The target is a DUF3263 domain-containing protein from Actinomycetota, and the sequence used may represent a single domain. Its site spans helical surfaces and a short intervening loop, mixing hydrophobic side chains with arginines and other polar groups. The binder is an antibody Fv with a heavy chain (HC) and a light chain (LC), each numbered sequentially. All structures and binding effects described here are computed, and none is measured.

Target sequence: MASATMVMTGSRRLEELRAEAHYARERYDLYRAKMYGLRPTSITRFRELERMHQGADARLRRAQQEHPPNS

Starting design: VH: QVQLVQSGAEVAKPGTSVKLSCKASGYTYTFIQIQWVKQRPGQGLEWIGTIIPEVGLTGYAQKFQGKATLTADKSSKTVYMHLSSLASEDSAVYYCARMARPGDEGFDYWGQGTSVTVSS VL: DIVMTQSHLSMSTSLGDPVSITCKASQDVNGYLAWYQQKPGQSPRRLIYSASDRAIGVPDRFTGSGAGTDFTFTISSVQAEDLAVYYCQQSFSDPFTFGGGTKLEIK

This is the structural model for those sequences.
Amino acid sequence: MASATMVMTGSRRLEELRAEAHYARERYDLYRAKMYGLRPTSITRFRELERMHQGADARLRRAQQEHPPNS
Amino acid sequence: QVQLVQSGAEVAKPGTSVKLSCKASGYTYTFIQIQWVKQRPGQGLEWIGTIIPEVGLTGYAQKFQGKATLTADKSSKTVYMHLSSLASEDSAVYYCARMARPGDEGFDYWGQGTSVTVSS
Amino acid sequence: DIVMTQSHLSMSTSLGDPVSITCKASQDVNGYLAWYQQKPGQSPRRLIYSASDRAIGVPDRFTGSGAGTDFTFTISSVQAEDLAVYYCQQSFSDPFTFGGGTKLEIK
Repeated sequence: MASATMVMTGSRRLEELRAEAHYARERYDLYRAKMYGLRPTSITRFRELERMHQGADARLRRAQQEHPPNS
Repeated sequence: QVQLVQSGAEVAKPGTSVKLSCKASGYTYTFIQIQWVKQRPGQGLEWIGTIIPEVGLTGYAQKFQGKATLTADKSSKTVYMHLSSLASEDSAVYYCARMARPGDEGFDYWGQGTSVTVSS
Repeated sequence: DIVMTQSHLSMSTSLGDPVSITCKASQDVNGYLAWYQQKPGQSPRRLIYSASDRAIGVPDRFTGSGAGTDFTFTISSVQAEDLAVYYCQQSFSDPFTFGGGTKLEIK
């Protein structure tokens, strides 16, 4: 119970972090594409998305280093 | 090497305008952010605003809206700051600086500064 | 606006002594805190970013610490070339704001 729960928790955490990184990256990429168009954009919102993307990537990379994959 | 080279000193009369330039080189990240900072003689540093030259997107401190206008020429990698309706309080050194890449905070490279003197 | 306060306009120290400069933010800046050195007649130079990370080429004697709203910049052993004004800056929220600066004087 405890060992399986800890293993599942670590794997679930990695899955959550991957989803967060993917979502944040997609939102960031979409906003950058919008910035070339004619619709209103703001530098404040760009900065928010940039930081969310970079933060999510950093958290995922840290977790991957703490829980390296086992084959 | 990242370099920011600014235009030369300006002397102007009250009520006129000046246009300062900042040429950026040596970077590869497309969405760099160029900042402008004011420093009056013997005073501290005051943020004016930001421009992303790639797309011309700007943001200003409220105090400088209507006073400062930032533009960019992407092909020459030059940004400009236009200061309008000059008054004595606009006499200062103006710096351009680069905002660091995501994950680095603050302004990692600074231009040499441009002195603006408003006198009758 | 986030107000950045450096409580000391100037500080005097002797060569080889440690010195610490403080900076207080009016609200949490989420670690988006930098320290700059401005020597007489020169542009500012970033020494510290992310509250505690040294910029490339910055000597080990310069350190930053703190979190939330309270930040400290320390020179472990002051050298003659450290004569400058030191500014903190938050880059969390527009407008990016600087502290008023602390001038380091060497006895």

In the starting model, HC Phe31, Ile52 and Val55 together cover target Met35, Tyr36, Ile43 and Phe46. Target Arg47, Glu50 and Arg51 form a charged patch met by both chains. Each round modifies the reference, meaning the best design up to that point.

## Round 1: HC Gly59 and LC Phe96

HC glycine 59 to asparagine is combined with LC phenylalanine 96 to isoleucine. One would expect this variant to bind far more weakly than the reference. Gly59, in CDR-H2, only grazes target Ile43, while Phe96, in CDR-L3, packs against target Arg47. The variant has no reliable bound model. Asparagine may crowd Ile43, or the missing ring may leave Arg47 unsupported, but the pair does not separate these possibilities.

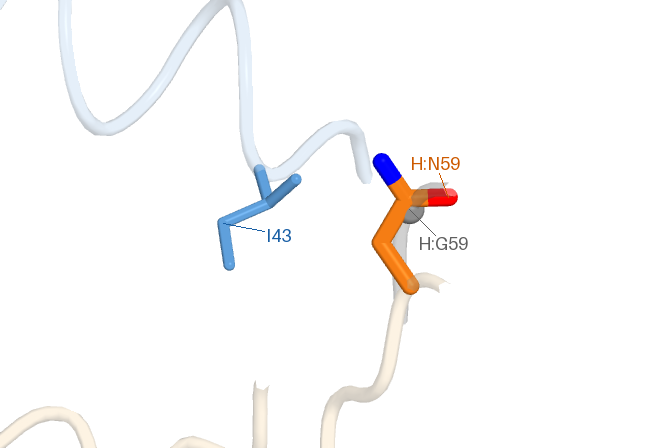
HC glycine 59 to asparagine near target Ile43, with the old residue in gray, the new one in orange and the target in blue. These views use one predicted model apiece and draw its polar contacts as dashes; the description keeps to bonds found in a majority of the models.

## Round 2: HC Ile32

The predicted binding call for HC isoleucine 32 to threonine is a gain. Neither side chain makes a persistent contact with the target, so contacts do not explain the result. The position lies in CDR-H1 between Phe31 and Gln33, both interface residues, and a smaller, more polar side chain might influence how they are presented. The Thr32 design becomes the reference.

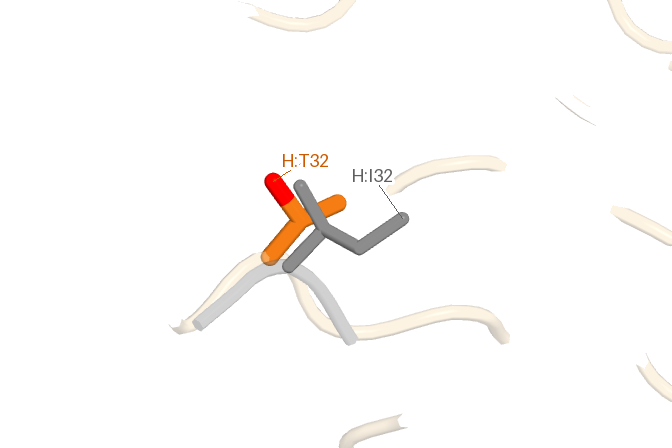
HC isoleucine 32 to threonine, with no target residue near enough to be drawn.

## Round 3: LC Tyr32

With LC tyrosine 32 to leucine, predicted binding worsens sharply. Tyr32, in CDR-L1, lies against target Arg51, and leucine still does so. Contact alone therefore seems insufficient. An aromatic ring can engage arginine through a cation–π interaction, which an aliphatic side chain cannot supply. Tyr32 is retained.

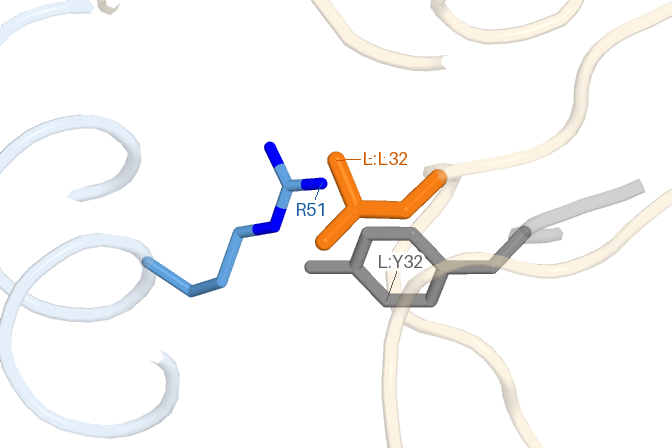
LC tyrosine 32 to leucine beside target Arg51.

## Round 4: HC Glu54 and Leu57

As long as HC glutamate 54 to glycine and HC leucine 57 to phenylalanine are both included, the binder is expected to fall far short of the reference. Within CDR-H2, Glu54 hydrogen-bonds to and packs against target Tyr36, and Leu57 rests on target Ser42 and Ile43. The variant cannot be placed with confidence. Glycine removes the side chain facing Tyr36 while phenylalanine adds bulk by the target loop, and either could be responsible.

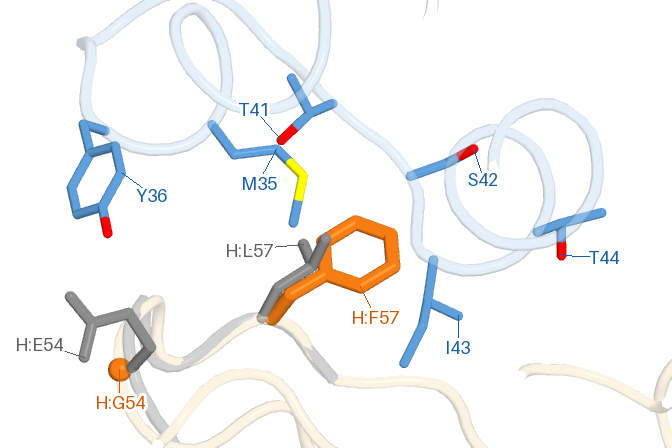
HC glutamate 54 to glycine and leucine 57 to phenylalanine, overlaid on the reference pose, with target Met35, Tyr36 and Thr41 to Thr44.

## Round 5: HC Thr50

One would expect the HC threonine 50 to isoleucine variant to bind much less tightly than the reference. Thr50, in CDR-H2, packs against target Ile43 and hydrogen-bonds to target Arg47. No dependable pose emerges with isoleucine. Its hydrocarbon side chain might suit Ile43, but it offers Arg47 no acceptor, a plausible cause of the loss.

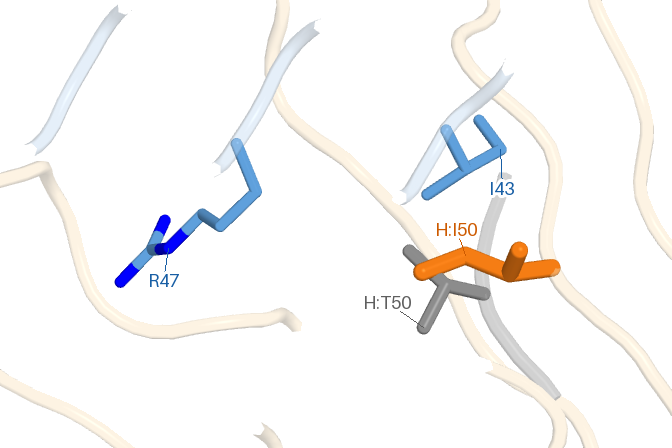
HC threonine 50 to isoleucine with target Ile43 and Arg47.

## Round 6: LC Phe96

For LC phenylalanine 96 to tryptophan, the computed call is a large loss. Phe96 packs against target Arg47, whereas the tryptophan variant has no well-defined binding mode. Tryptophan is usually a good partner for arginine, so its size is the likelier problem at this position near the junction of the antibody chains.

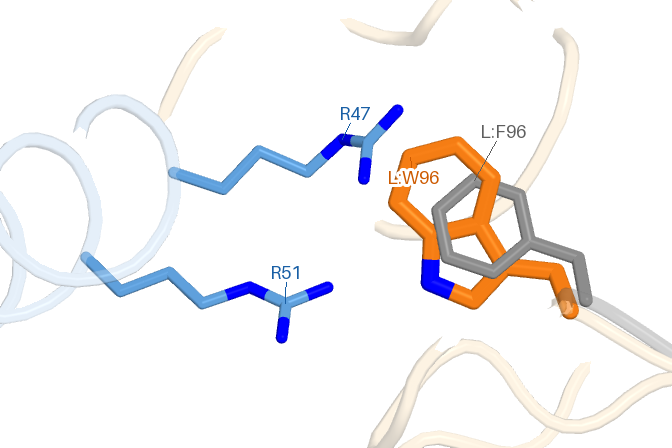
LC phenylalanine 96 to tryptophan, overlaid on the reference pose, with target Arg47 and Arg51.

## Round 7: LC Ser91 and Phe96

Modelled binding with LC serine 91 to glycine and LC phenylalanine 96 to alanine deteriorates greatly. In the reference, the Ser91 backbone hydrogen-bonds to target Arg51 and Phe96 supports target Arg47. The variant's placement is unresolved. Glycine keeps the backbone group but may loosen CDR-L3, and alanine may leave a cavity. Their separate effects are unknown.

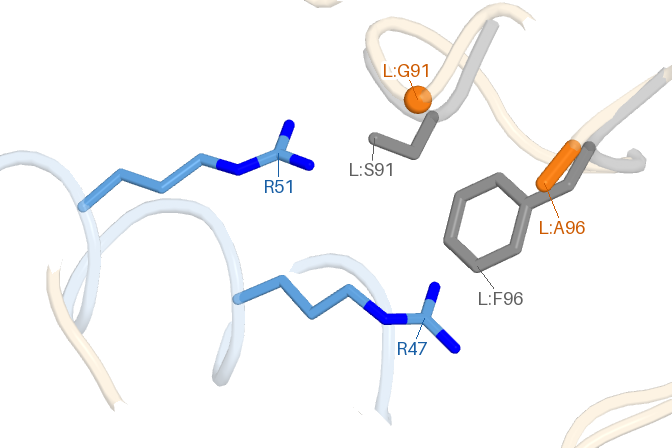
LC serine 91 to glycine and phenylalanine 96 to alanine, overlaid on the reference pose, with target Arg47 and Arg51.

## Round 8: HC Val55

As long as it carries HC valine 55 to tryptophan, the binder is predicted to trail the reference by a wide margin. Val55, in CDR-H2, sits against target Met35 and Tyr36, and the variant yields no credible complex. Both residues are hydrophobic, which suggests that the indole ring is too large for the space valine fills.

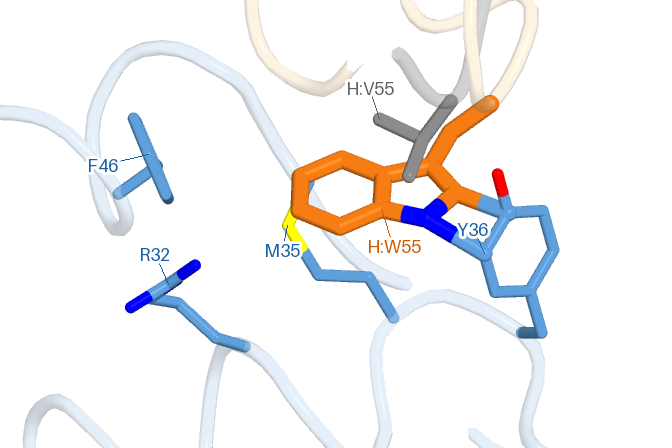
HC valine 55 to tryptophan with target Arg32, Met35, Tyr36 and Phe46.

## Round 9: LC Tyr32

One would expect LC tyrosine 32 to glutamine to weaken binding relative to the reference. Glutamine still touches target Arg51, but the LC Ser91 backbone loses its hydrogen bond to that arginine, and HC Pro102 no longer packs against target Glu50. The predicted loss is milder than with leucine, perhaps because a polar amide suits the charged surroundings better. Neither appears to replace the ring.

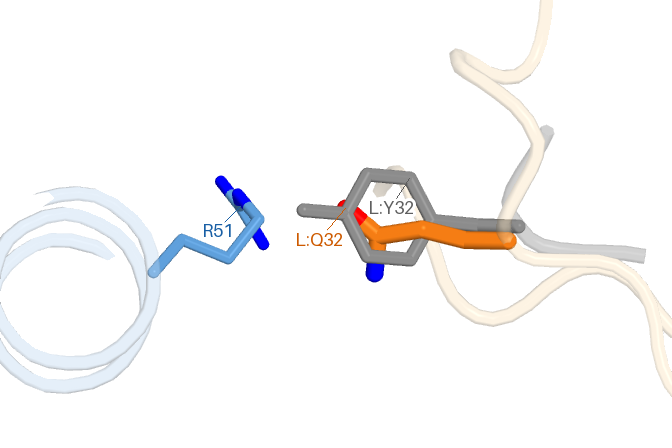
LC tyrosine 32 to glutamine beside target Arg51.

## Round 10: LC Tyr32

The predicted call for LC tyrosine 32 to arginine is a severe loss. Tyrosine packs against target Arg51, while the arginine variant has no trustworthy pose. The change removes the ring and probably adds repulsion between like charges. Together with leucine and glutamine, it points to a preference for tyrosine here.

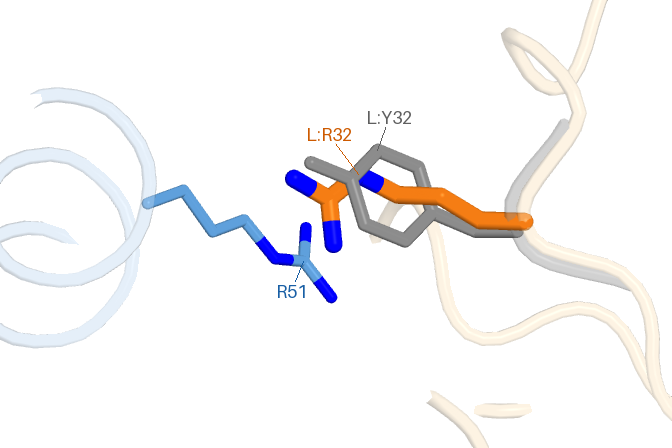
LC tyrosine 32 to arginine, overlaid on the reference pose, with target Arg51.

## Round 11: HC Glu54

With HC glutamate 54 to alanine, computed binding falls steeply. Alanine lacks both the carboxylate that hydrogen-bonds to target Tyr36 and most of the side chain that packs against it, and no convincing complex is obtained. This single change suggests that removing Glu54 could have been enough to cause the round 4 loss, although it says nothing about Phe57.

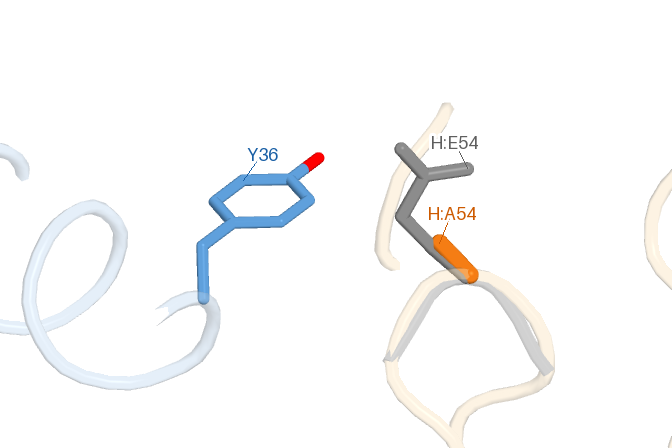
HC glutamate 54 to alanine beside target Tyr36.

## Round 12: HC Pro102

As long as HC proline 102 to arginine is present, the binder is expected to perform far below the reference. Pro102, in CDR-H3, packs against target Glu50 and Gln54. Arginine keeps the Gln54 contact but loses Glu50, despite its complementary charge. LC Phe92 gains packing against target Arg51, while the LC Ser91 backbone bond to it disappears. The loop may need proline's rigidity, and a positive charge near Arg51 may also be unfavorable.

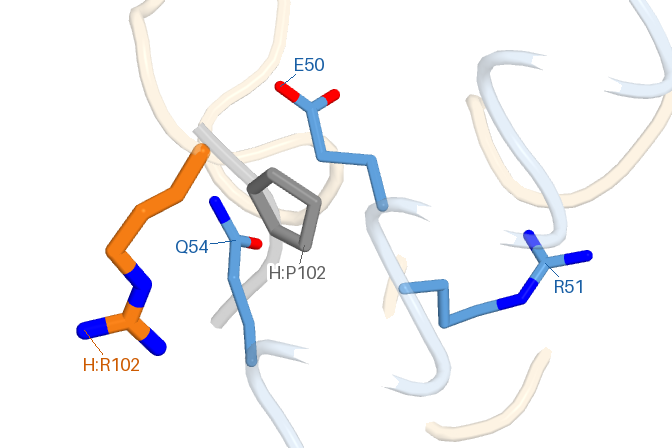
HC proline 102 to arginine with target Glu50, Arg51 and Gln54.

## Round 13: HC Thr50

One would expect the HC threonine 50 to asparagine variant to bind far more weakly than the reference. Threonine engages target Ile43 and Arg47, but asparagine gives no reliable model of the complex. Since asparagine can accept a hydrogen bond, polarity alone seems inadequate. Its short amide may be poorly placed to serve both neighbors.

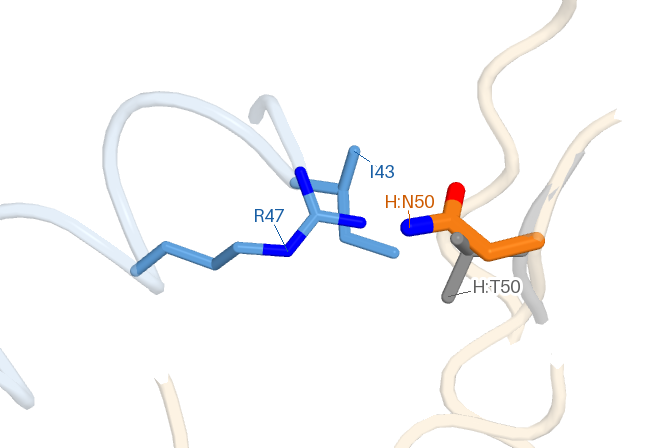
HC threonine 50 to asparagine, overlaid on the reference pose, with target Ile43 and Arg47.

## Round 14: HC Thr50 and LC Phe96

The computed call for HC threonine 50 to glutamine together with LC phenylalanine 96 to isoleucine is a gain. Gln50 preserves the packing against target Ile43 and the hydrogen bond to target Arg47, while Ile96 only brushes the arginine that Phe96 packed against. Glutamine reaches farther than asparagine, and the smaller Ile96 may give it room, but neither change can be credited alone. Ile96 also appeared in round 1, so its effect may depend on the accompanying changes. Both are carried into the new reference.

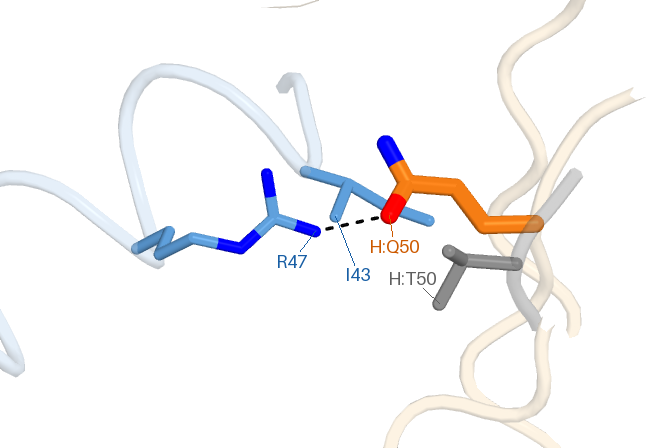
HC threonine 50 to glutamine with target Ile43 and Arg47.

## Round 15: HC Leu57

Predicted binding with HC leucine 57 to isoleucine worsens greatly. In the current reference, Leu57 lies across target Thr41, Ser42 and Ile43, and the variant's pose is indeterminate. The two side chains share the same size and similar hydrophobicity, so isoleucine's branching next to the backbone may spoil the fit. Leu57 is retained.

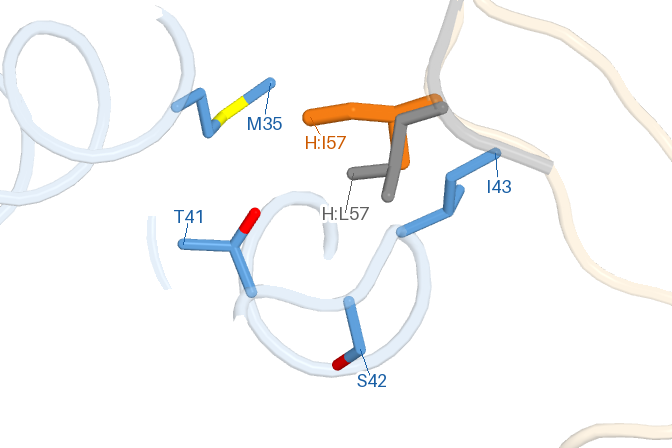
HC leucine 57 to isoleucine, overlaid on the reference pose, with target Met35, Thr41, Ser42 and Ile43.

## Final design and site preferences

The best design overall is that of round 14, carrying HC Thr32, HC Gln50 and LC Ile96. It is predicted to bind far better than the starting design, with moderate confidence in the modelled interface.

Final design: VH: QVQLVQSGAEVAKPGTSVKLSCKASGYTYTFTQIQWVKQRPGQGLEWIGQIIPEVGLTGYAQKFQGKATLTADKSSKTVYMHLSSLASEDSAVYYCARMARPGDEGFDYWGQGTSVTVSS VL: DIVMTQSHLSMSTSLGDPVSITCKASQDVNGYLAWYQQKPGQSPRRLIYSASDRAIGVPDRFTGSGAGTDFTFTISSVQAEDLAVYYCQQSFSDPITFGGGTKLEIK

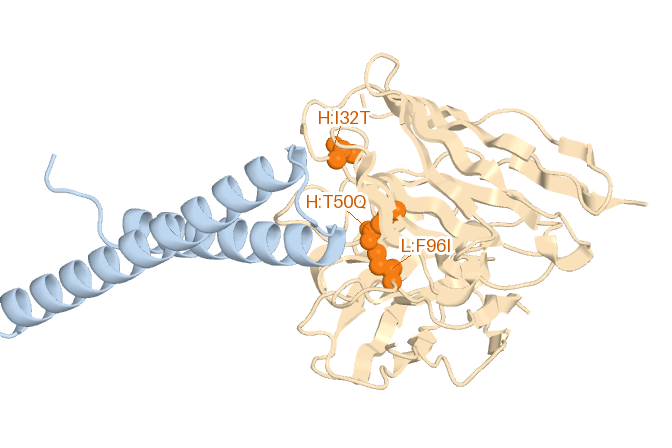
The final complex, with the target in pale blue, the binder in pale orange and side chains that differ from the start as orange spheres.

On the hydrophobic part of the site, the predictions favor closely fitted side chains. HC Phe31 and Ile52, never varied, cover target Phe46 and its neighbors. Compact HC Val55 suits target Met35 and Tyr36, HC Glu54 supplies a hydrogen bond to Tyr36, and HC Leu57 fits the target loop.

The charged patch favors acceptors, acidic groups and aromatic packing. Target Arg47 is met by HC Gln33, Gln50 and Met99 and by a salt bridge from LC Asp94, which also hydrogen-bonds to target Thr44. Target Arg51 is met by the LC Tyr32 ring, the LC Ser91 backbone and, in the final model, a salt bridge from HC Glu105. Target Glu50 hydrogen-bonds to HC Tyr29 and Gln33 and packs against HC Pro102. Away from direct contact, threonine is preferred to isoleucine at HC 32.

The predictions disfavor tryptophan at HC 55 or LC 96, arginine at LC 32 or HC 102, leucine or glutamine at LC 32, truncation of HC Glu54, and isoleucine at HC 57. At HC 50 they disfavor isoleucine and asparagine, and support glutamine as tested, in combination with LC Ile96.